# Substitutions in a minibinder against a carboxymuconolactone decarboxylase-like protein

The target is a carboxymuconolactone decarboxylase-like domain-containing protein from Actinomycetes.

Target sequence: MYAETFGLTEPDVPAEFARRVGAVFATEAMESAGGAMWSHPALSGRDRSIAIISALVAQGVVDGDRLETHLARAVRAGIDQEALEVLMTVLAGYAGYPLASRAAEAVQSHFR

Starting binder: SRKAEMAKKAKIYKKKFKKLKKKLAKLGKKLVKAESSGASSSKISSAKKAFREAGLDIVDALEEVSPEIFELFTPEEKAIILAYVLLIDMQ

Predicted structure:
């Protein structure tokens, strides 16, 4: 379970990440996705959230905890409900209506 | 000096990350207990929201710390924080 992972001793958390995705992937992700990629000024936190949500929806992550986490992150970045509804409308034209409509339902559920 | 100021900020953020990781662990434990004990769907939903918010506090802290400050962390400290953030993003 995901929440149980954070009950591990802190030094064991990277080892659990490596167990989930493989040691090569985990090492590269932790070294390459360092703080600079999370905060680079060329792309605002708002724009990063839009990009991440768009990629998730296009790949079929249109509900569940993973999408919910990134909707919550988007709100923290200043993206309001209306903007998320418009985003899903835009995505219908690029990712397809079936995926975008499910994500639009997730947006409604997030704000309920 | 600029170097002294950056070192001071790094210490402040290291303490912030330690507190946030502790909070996330505590709320994760509460969520696991609520799910395993058959708590109401309302209580489980509330515990999930609190756990998610604690995770996003860590992501926000990483975004707040400049790359210059984060590079003052040891490789082990950085790996731990990045593993937390990557796992939070994957949930």
């Amino acid at each position: 379970m995901y929440a149980e992972t954070f009950g591990l001793t802190e030094p064991d958390v990277p080892a659990e990440f490596a167990r989930r995705v493989g040691a090569v992937f985990a090492t590269e992700a932790m070294e390459s996705a360092g703080g600079a990629m999370w905060s680079h000024p060329a792309l605002s936190g708002r724009d990063r959230s839009i990009a991440i949500i768009s990629a998730l929806v296009a790949q079929g992550v249109v509900d569940g905890d993973r999408l919910e986490t990134h909707l919550a992150r988007a709100v923290r970045a200043g993206i309001d409900q209306e903007a998320l509804e418009v985003l899903m409308t835009v995505l219908a034209g690029y990712a397809g209506y079936p995926l975008a409509s499910r994500a639009a339902e997730a947006v409604q559920s997030h704000f309920r | 000096s600029r170097k002294a100021e950056m070192a001071k900020k790094a210490k402040i953020y290291k303490k912030k990350f330690k507190k946030l990781k502790k909070k996330l662990a505590k709320l994760g434990k509460k969520l696991v207990k609520a799910e395993s004990s058959g708590a109401s769907s309302s209580k489980i939903s509330s515990a999930k929201k609190a756990f998610r918010e604690a995770g996003l506090d860590i992501v926000d802290a990483l975004e707040e710390v400049s790359p210059e400050i984060f590079e003052l962390f040891t490789p082990e400290e950085k790996a731990i924080i990045l593993a937390y953030v990557l796992l939070i993003d994957m949930q």

Every structure and binding outcome here is computed, and none is measured.

## 1. V65→I

The starting binder is the first template, the design against which a mutant is judged. Its V65, in helix 2, has no steady target contact. Does V65→I make it stick better?

Result: No, predicted binding stays roughly where it was, and the template is unchanged. I65 only grazes target S39, so the extra methyl group probably buries little surface.

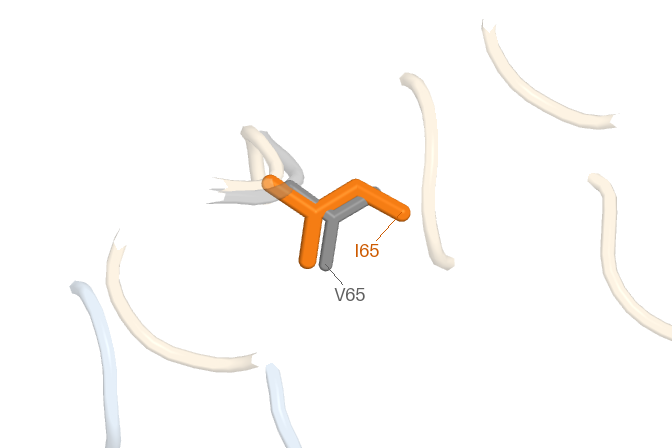
V65→I, with the old side chain gray and the new one orange; target residues, blue in other close-ups, are too distant to appear. In every panel, a dashed line is a polar contact in that particular model; the description keeps to bonds found in a majority of the models.

## 2. G28→V and V32→L

In binder helix 1, G28 grazes target A3, while V32 rests on target A3 and E4. Is the G28→V, V32→L mutant worth pursuing?

Result: No, it is predicted to bind worse and is dropped. V28 and L32 meet target V13 and E16, respectively, and binder K21 loses its salt bridge to target E10. The added bulk seems to displace the helix.

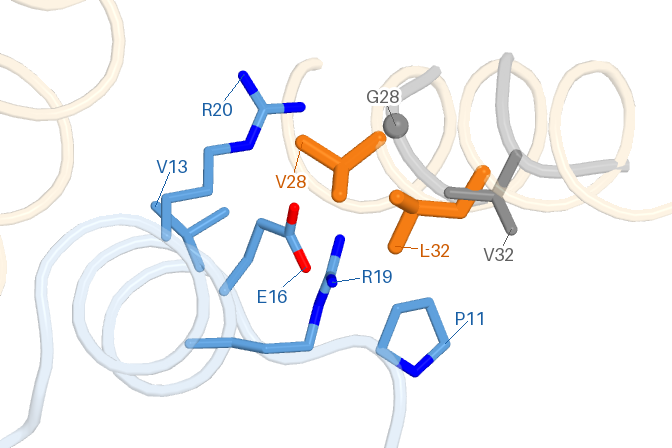
G28→V and V32→L near target V13 and E16, with the old binder overlaid on the new pose.

## 3. E53→D and L62→Y

In binder helix 2, E53 makes a salt bridge and a backbone hydrogen bond with target R76, and L62 lies against target W38. Do E53→D and L62→Y leave affinity where it was?

Result: No, predicted affinity actually increases, and this mutant becomes the template. D53 keeps both links. Y62 stays against target W38 and adds a hydrogen bond to the backbone of target A33. That bond plausibly helps, though neither substitution is tested alone.

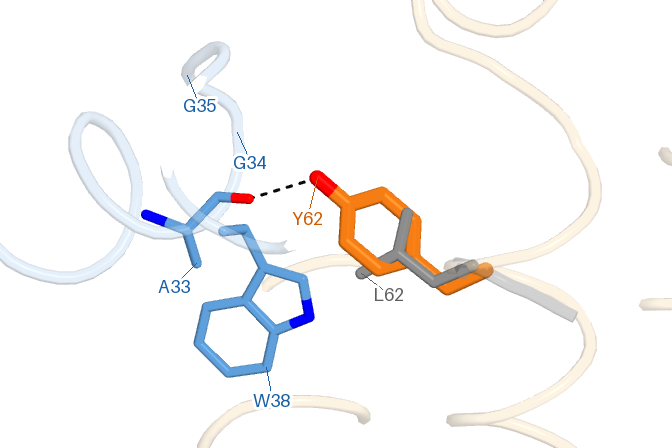
L62→Y beside target A33, G34, G35 and W38.

## 4. L31→F and K48→E

Binder L31, in helix 1, brushes target A3, and K48, in helix 2, forms a salt bridge with target D65. If we introduce L31→F and K48→E, should we expect improvement?

Result: No, expect no meaningful change, so the template stays. F31 still only brushes target A3, while E48 puts a like charge near target D65. The tolerated charge reversal suggests that this bridge contributes little.

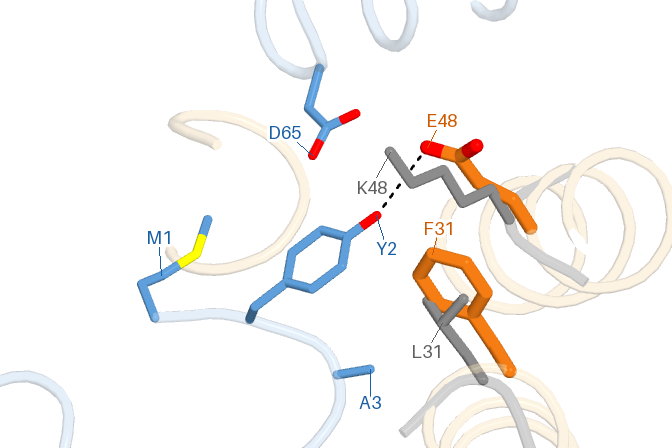
L31→F and K48→E with target M1, Y2, A3 and D65.

## 5. L86→V

Binder L86, in helix 4, nestles among target F17, A29, M30, A33 and W38. Does binding get worse or better with L86→V?

Result: Better, by prediction, and V86 joins the template. It keeps target F17, A29 and M30 but no longer reaches A33 or W38. Binder E63 now lies against target W38. A shorter hydrophobic side chain may let the helix settle more comfortably into this nonpolar patch.

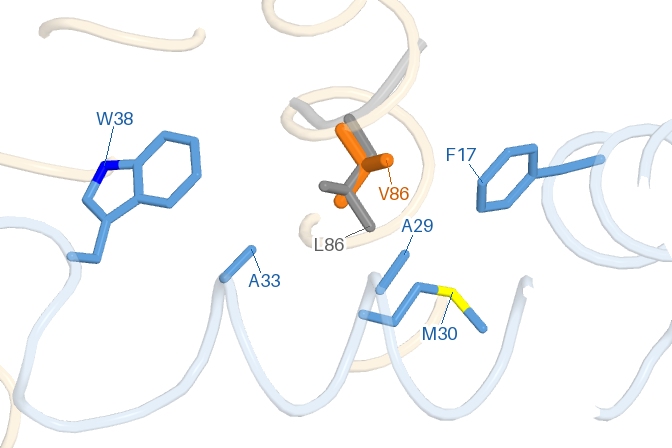
L86→V amid target F17, A29, M30, A33 and W38.

## 6. L56→D and L82→R

Binder L56, in helix 2, lies along target A72, R73 and R76. Binder L82, in helix 4, covers target M30, A33 and G34. Do L56→D and L82→R make the binder stick better?

Result: No, predicted binding is far worse, and neither is kept. D56 forms salt bridges with target R73 and R76 but leaves A72, and R82 lies on target M30, G34 and G35. The new bridges probably cannot repay the cost of partly burying charges, though either substitution could dominate.

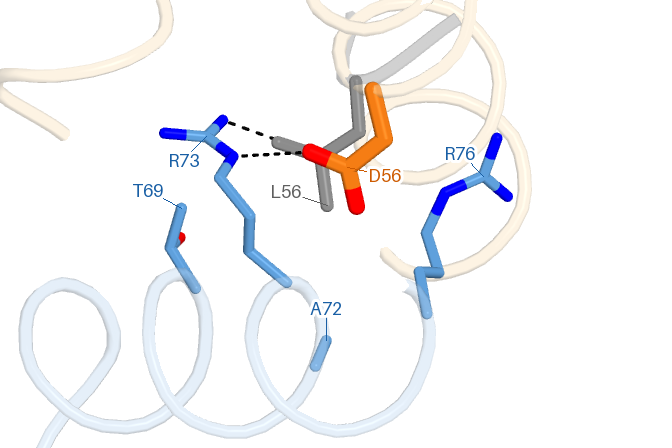
L56→D beside target T69, A72, R73 and R76.

## 7. D60→R and L82→I

Binder D60, in helix 2, pairs with target R76, and binder L82 covers target M30, A33 and G34. Is the D60→R, L82→I mutant worth pursuing?

Result: No, it is predicted to bind far worse, and the template stands. R60 trades the salt bridge for a hydrogen bond to the backbone of target R76, I82 loses target A33, and helix 1 contacts shift. A positive charge beside the target's arginines is a likely cost, but the branched isoleucine may also fit poorly.

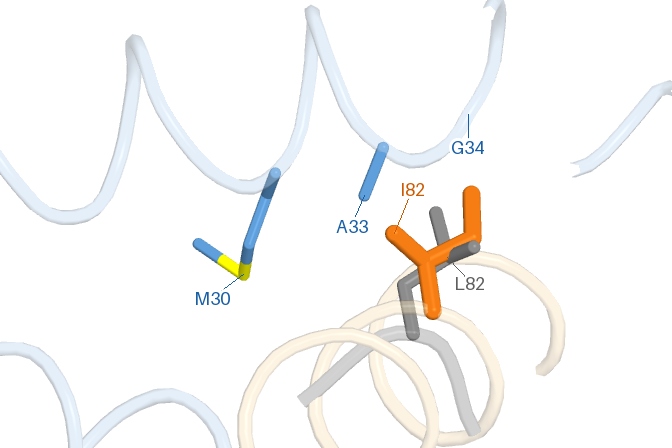
L82→I against target M30, A33 and G34.

## 8. F51→T and R52→H

In binder helix 2, F51 contacts target M1, A3 and F6, while R52 bridges to target D65 and leans on E68 and T69. Do F51→T and R52→H leave affinity intact?

Result: No, predicted affinity drops sharply, and both are discarded. T51 merely skims target Y2. H52 touches target Y2 and hydrogen-bonds to T69, but the salt bridge is gone. Lost aromatic packing and lost charge pairing may both contribute.

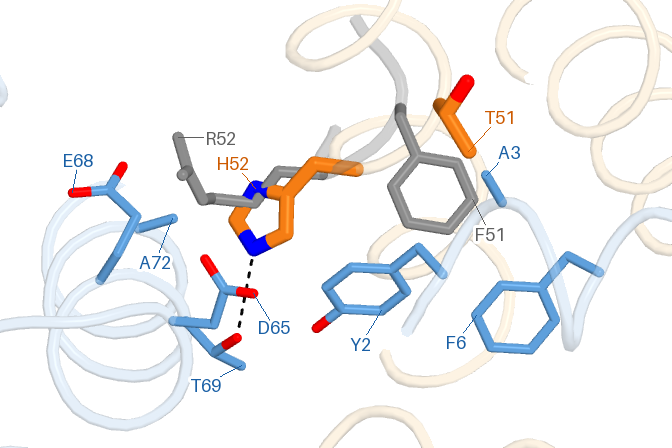
F51→T and R52→H near target Y2, A3, F6, D65 and T69.

## 9. F51→I and Y84→F

Binder F51 contacts target M1, A3 and F6, and binder Y84, in helix 4, rests on target F6 and V13. Should we expect F51→I and Y84→F to improve the binder?

Result: No, expect a decline, so the template is retained. Of the three target partners, I51 keeps only F6, whereas F84 keeps both of its own. This points to the smaller side chain at 51, without ruling out a role for the missing hydroxyl at 84.

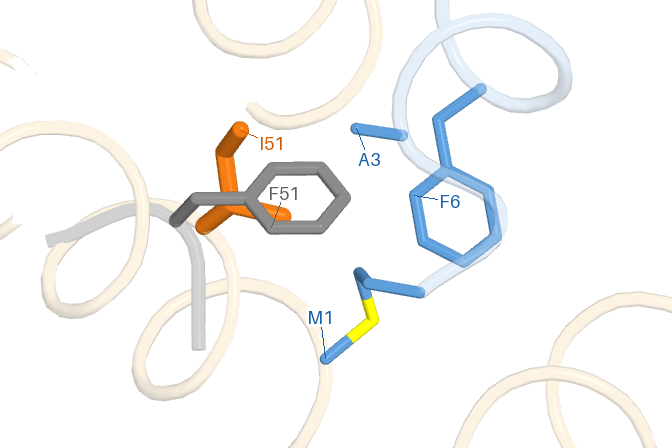
F51→I beside target M1, A3 and F6.

## 10. V32→F and D89→Q

Binder V32 sits on target A3 and E4. Binder D89, in helix 4, touches target W38, makes a backbone hydrogen bond with H70 and forms a salt bridge with R73. Does binding get worse or better with V32→F and D89→Q?

Result: Far worse, by prediction, and neither is carried forward. F32 loses target A3. Q89 exchanges the salt bridge for a hydrogen bond, and it leaves target W38, as do binder Y62 and E63. Lost charge and added bulk could each unsettle the fit.

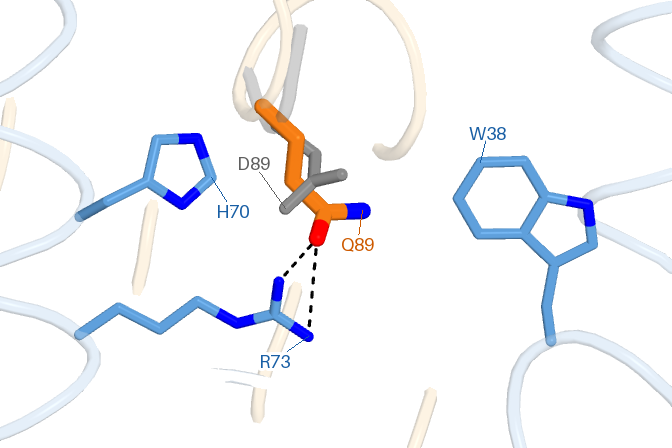
D89→Q among target W38, H70 and R73.

## 11. R52→F and V86→Y

Binder R52 pairs with target D65 and lies along E68 and T69, while binder V86 fits against target F17, A29 and M30. Do R52→F and V86→Y make the binder stick better?

Result: No, they make predicted binding much worse, and the template holds. F52 touches target M1, T69 and A72 but cannot form a salt bridge, and Y86 loses target M30. Tyrosine may be too large where valine outperforms leucine, although its effect is not isolated.

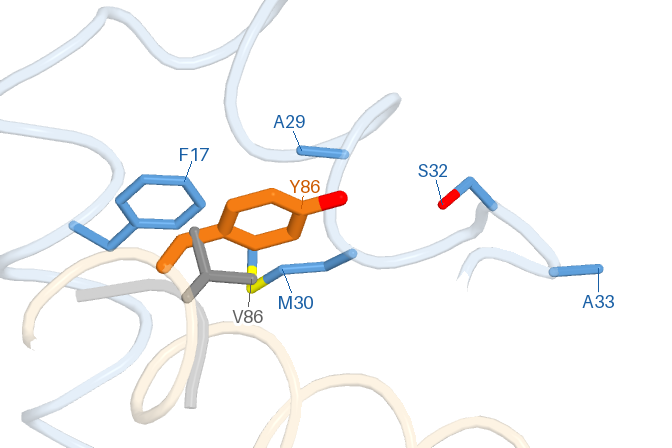
V86→Y near target F17, A29, M30, S32 and A33.

## 12. L87→M and Q91→I

Binder L87, in helix 4, contacts target F6 and F17, and the binder's terminal Q91 touches target M1. Is the L87→M, Q91→I mutant worth pursuing?

Result: Yes, it is predicted to bind better and becomes the template. M87 keeps both partners and adds target Y2, T5 and V13. I91 settles against target Y2, F17 and F25, with a backbone hydrogen bond to R66. Flexible methionine and nonpolar isoleucine appear to fill this aromatic patch more completely, and the credit belongs to the pair.

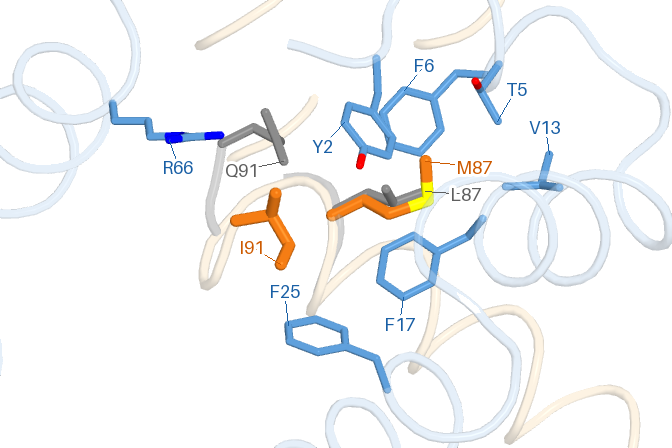
L87→M and Q91→I among target Y2, T5, F6, V13, F17, F25 and R66.

## 13. V86→L and I91→Q

Binder V86 meets target F17, A29 and M30, and binder I91 meets target Y2, F17 and F25. Do the reversions V86→L and I91→Q leave affinity intact?

Result: No, predicted affinity falls steeply, and both are rejected. L86 adds target A33, while Q91 turns to target M1 and Y2, abandoning both phenylalanines. Crowding at 86 and polarity at 91 may each hurt, and keeping binder M87 does not compensate.

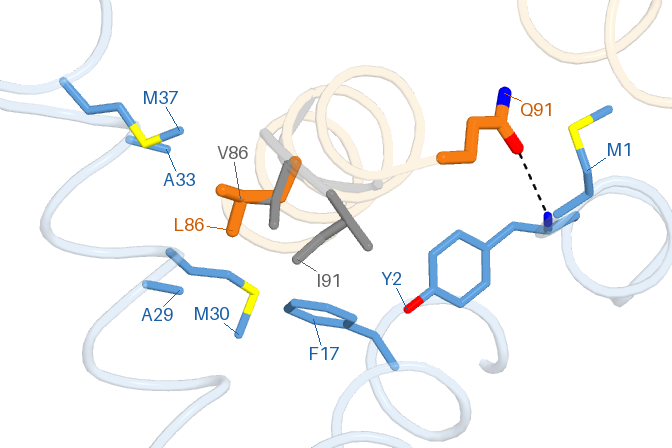
V86→L and I91→Q near target M1, Y2, F17, M30 and A33, with the old binder overlaid on the new pose.

## 14. F51→R and D53→T

Binder F51 covers target M1, A3 and F6, and binder D53 holds target R76 through a salt bridge and a backbone hydrogen bond. If we introduce F51→R and D53→T, should we expect improvement?

Result: No, expect weaker binding, so the template remains. R51 keeps target A3 and pairs with D65, which loses its bridge to binder K48. T53 retains only the backbone bond. The new bridge seems merely to replace an old one, leaving the other losses unpaid.

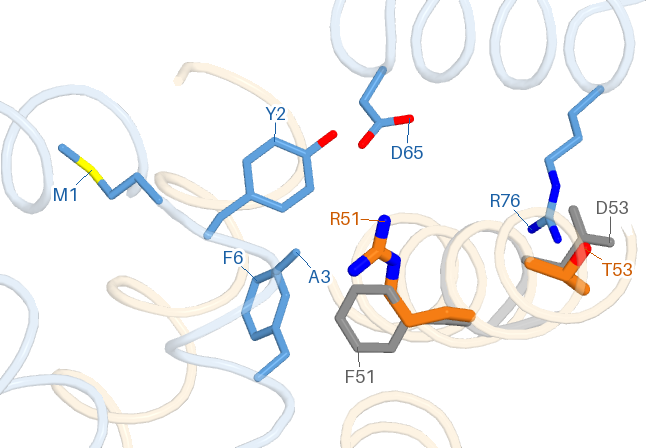
F51→R and D53→T with target M1, A3, F6, D65 and R76.

## 15. V86→L and D89→N

Binder V86 rests on target F17, A29 and M30, while binder D89 contacts target W38 and H70 and pairs with R73. Does binding get worse or better with V86→L and D89→N?

Result: Worse, by prediction, and neither is adopted. L86 again reaches target A33, and binder I91 loses target F17. N89 keeps its neighbors but replaces the salt bridge with a hydrogen bond. Leucine already trails valine in mutant 5, so the cost of the lost charge is uncertain.

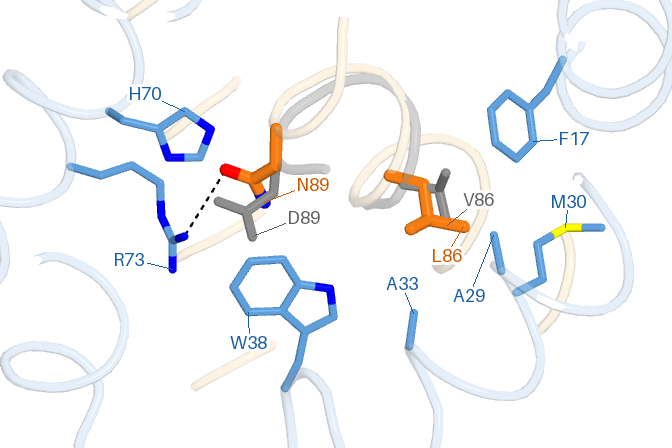
V86→L and D89→N near target F17, A33, W38, H70 and R73.

## 16. G28→D and E76→R

Binder G28 grazes target A3, and binder E76, in helix 4, grazes target P11. Do G28→D and E76→R make the binder stick better?

Result: No, predicted binding worsens, and the template is kept. D28 only brushes target A3, E4, T5 and G7, and binder R76 only brushes target P11 and D12. Binder K21 and L24 lose target E10 and F6, as in mutant 2. Adding a side chain at 28 may dislodge helix 1, though neither mutant isolates that change.

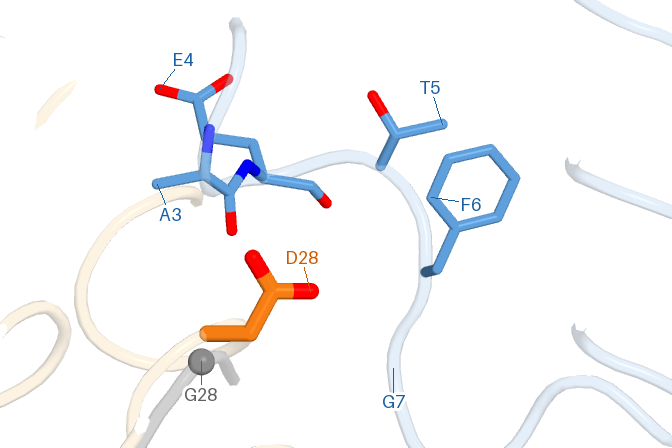
G28→D beside target A3, E4, T5, F6 and G7.

## What the target wants from a binder

The best design is mutant 12, which carries E53→D, L62→Y, L86→V, L87→M and Q91→I. It is predicted to bind far better than the starting binder, and its interface is modelled with confidence.

Final binder: SRKAEMAKKAKIYKKKFKKLKKKLAKLGKKLVKAESSGASSSKISSAKKAFRDAGLDIVDAYEEVSPEIFELFTPEEKAIILAYVVMIDMI

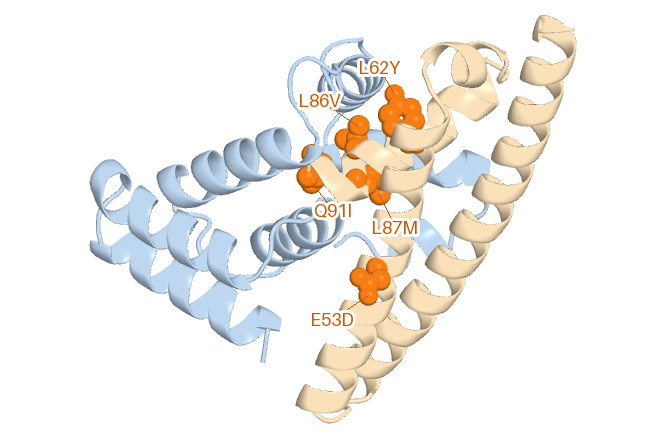
The final complex, with the target pale blue, the binder pale orange and the substituted side chains as orange spheres.

At the end of binder helix 4, the predictions favor well-sized hydrophobic residues: compact valine at 86, the only gain traced to a single substitution, and methionine at 87 together with isoleucine at 91 against target Y2, F6, F17 and F25. In helix 2, they favor phenylalanine at 51 against the target's N-terminus, and tyrosine at 62 to reach target W38 and the A33 backbone.

Paired substitutions suggest, less firmly, keeping acids at binder 53, 60 and 89 opposite target R76 and R73, arginine at 52 opposite target D65, and leucines at 56 and 82. The predictions favor avoiding bulk at binder 28, 32 and 86, charge at 51, 56 and 82, and a positive side chain at 60.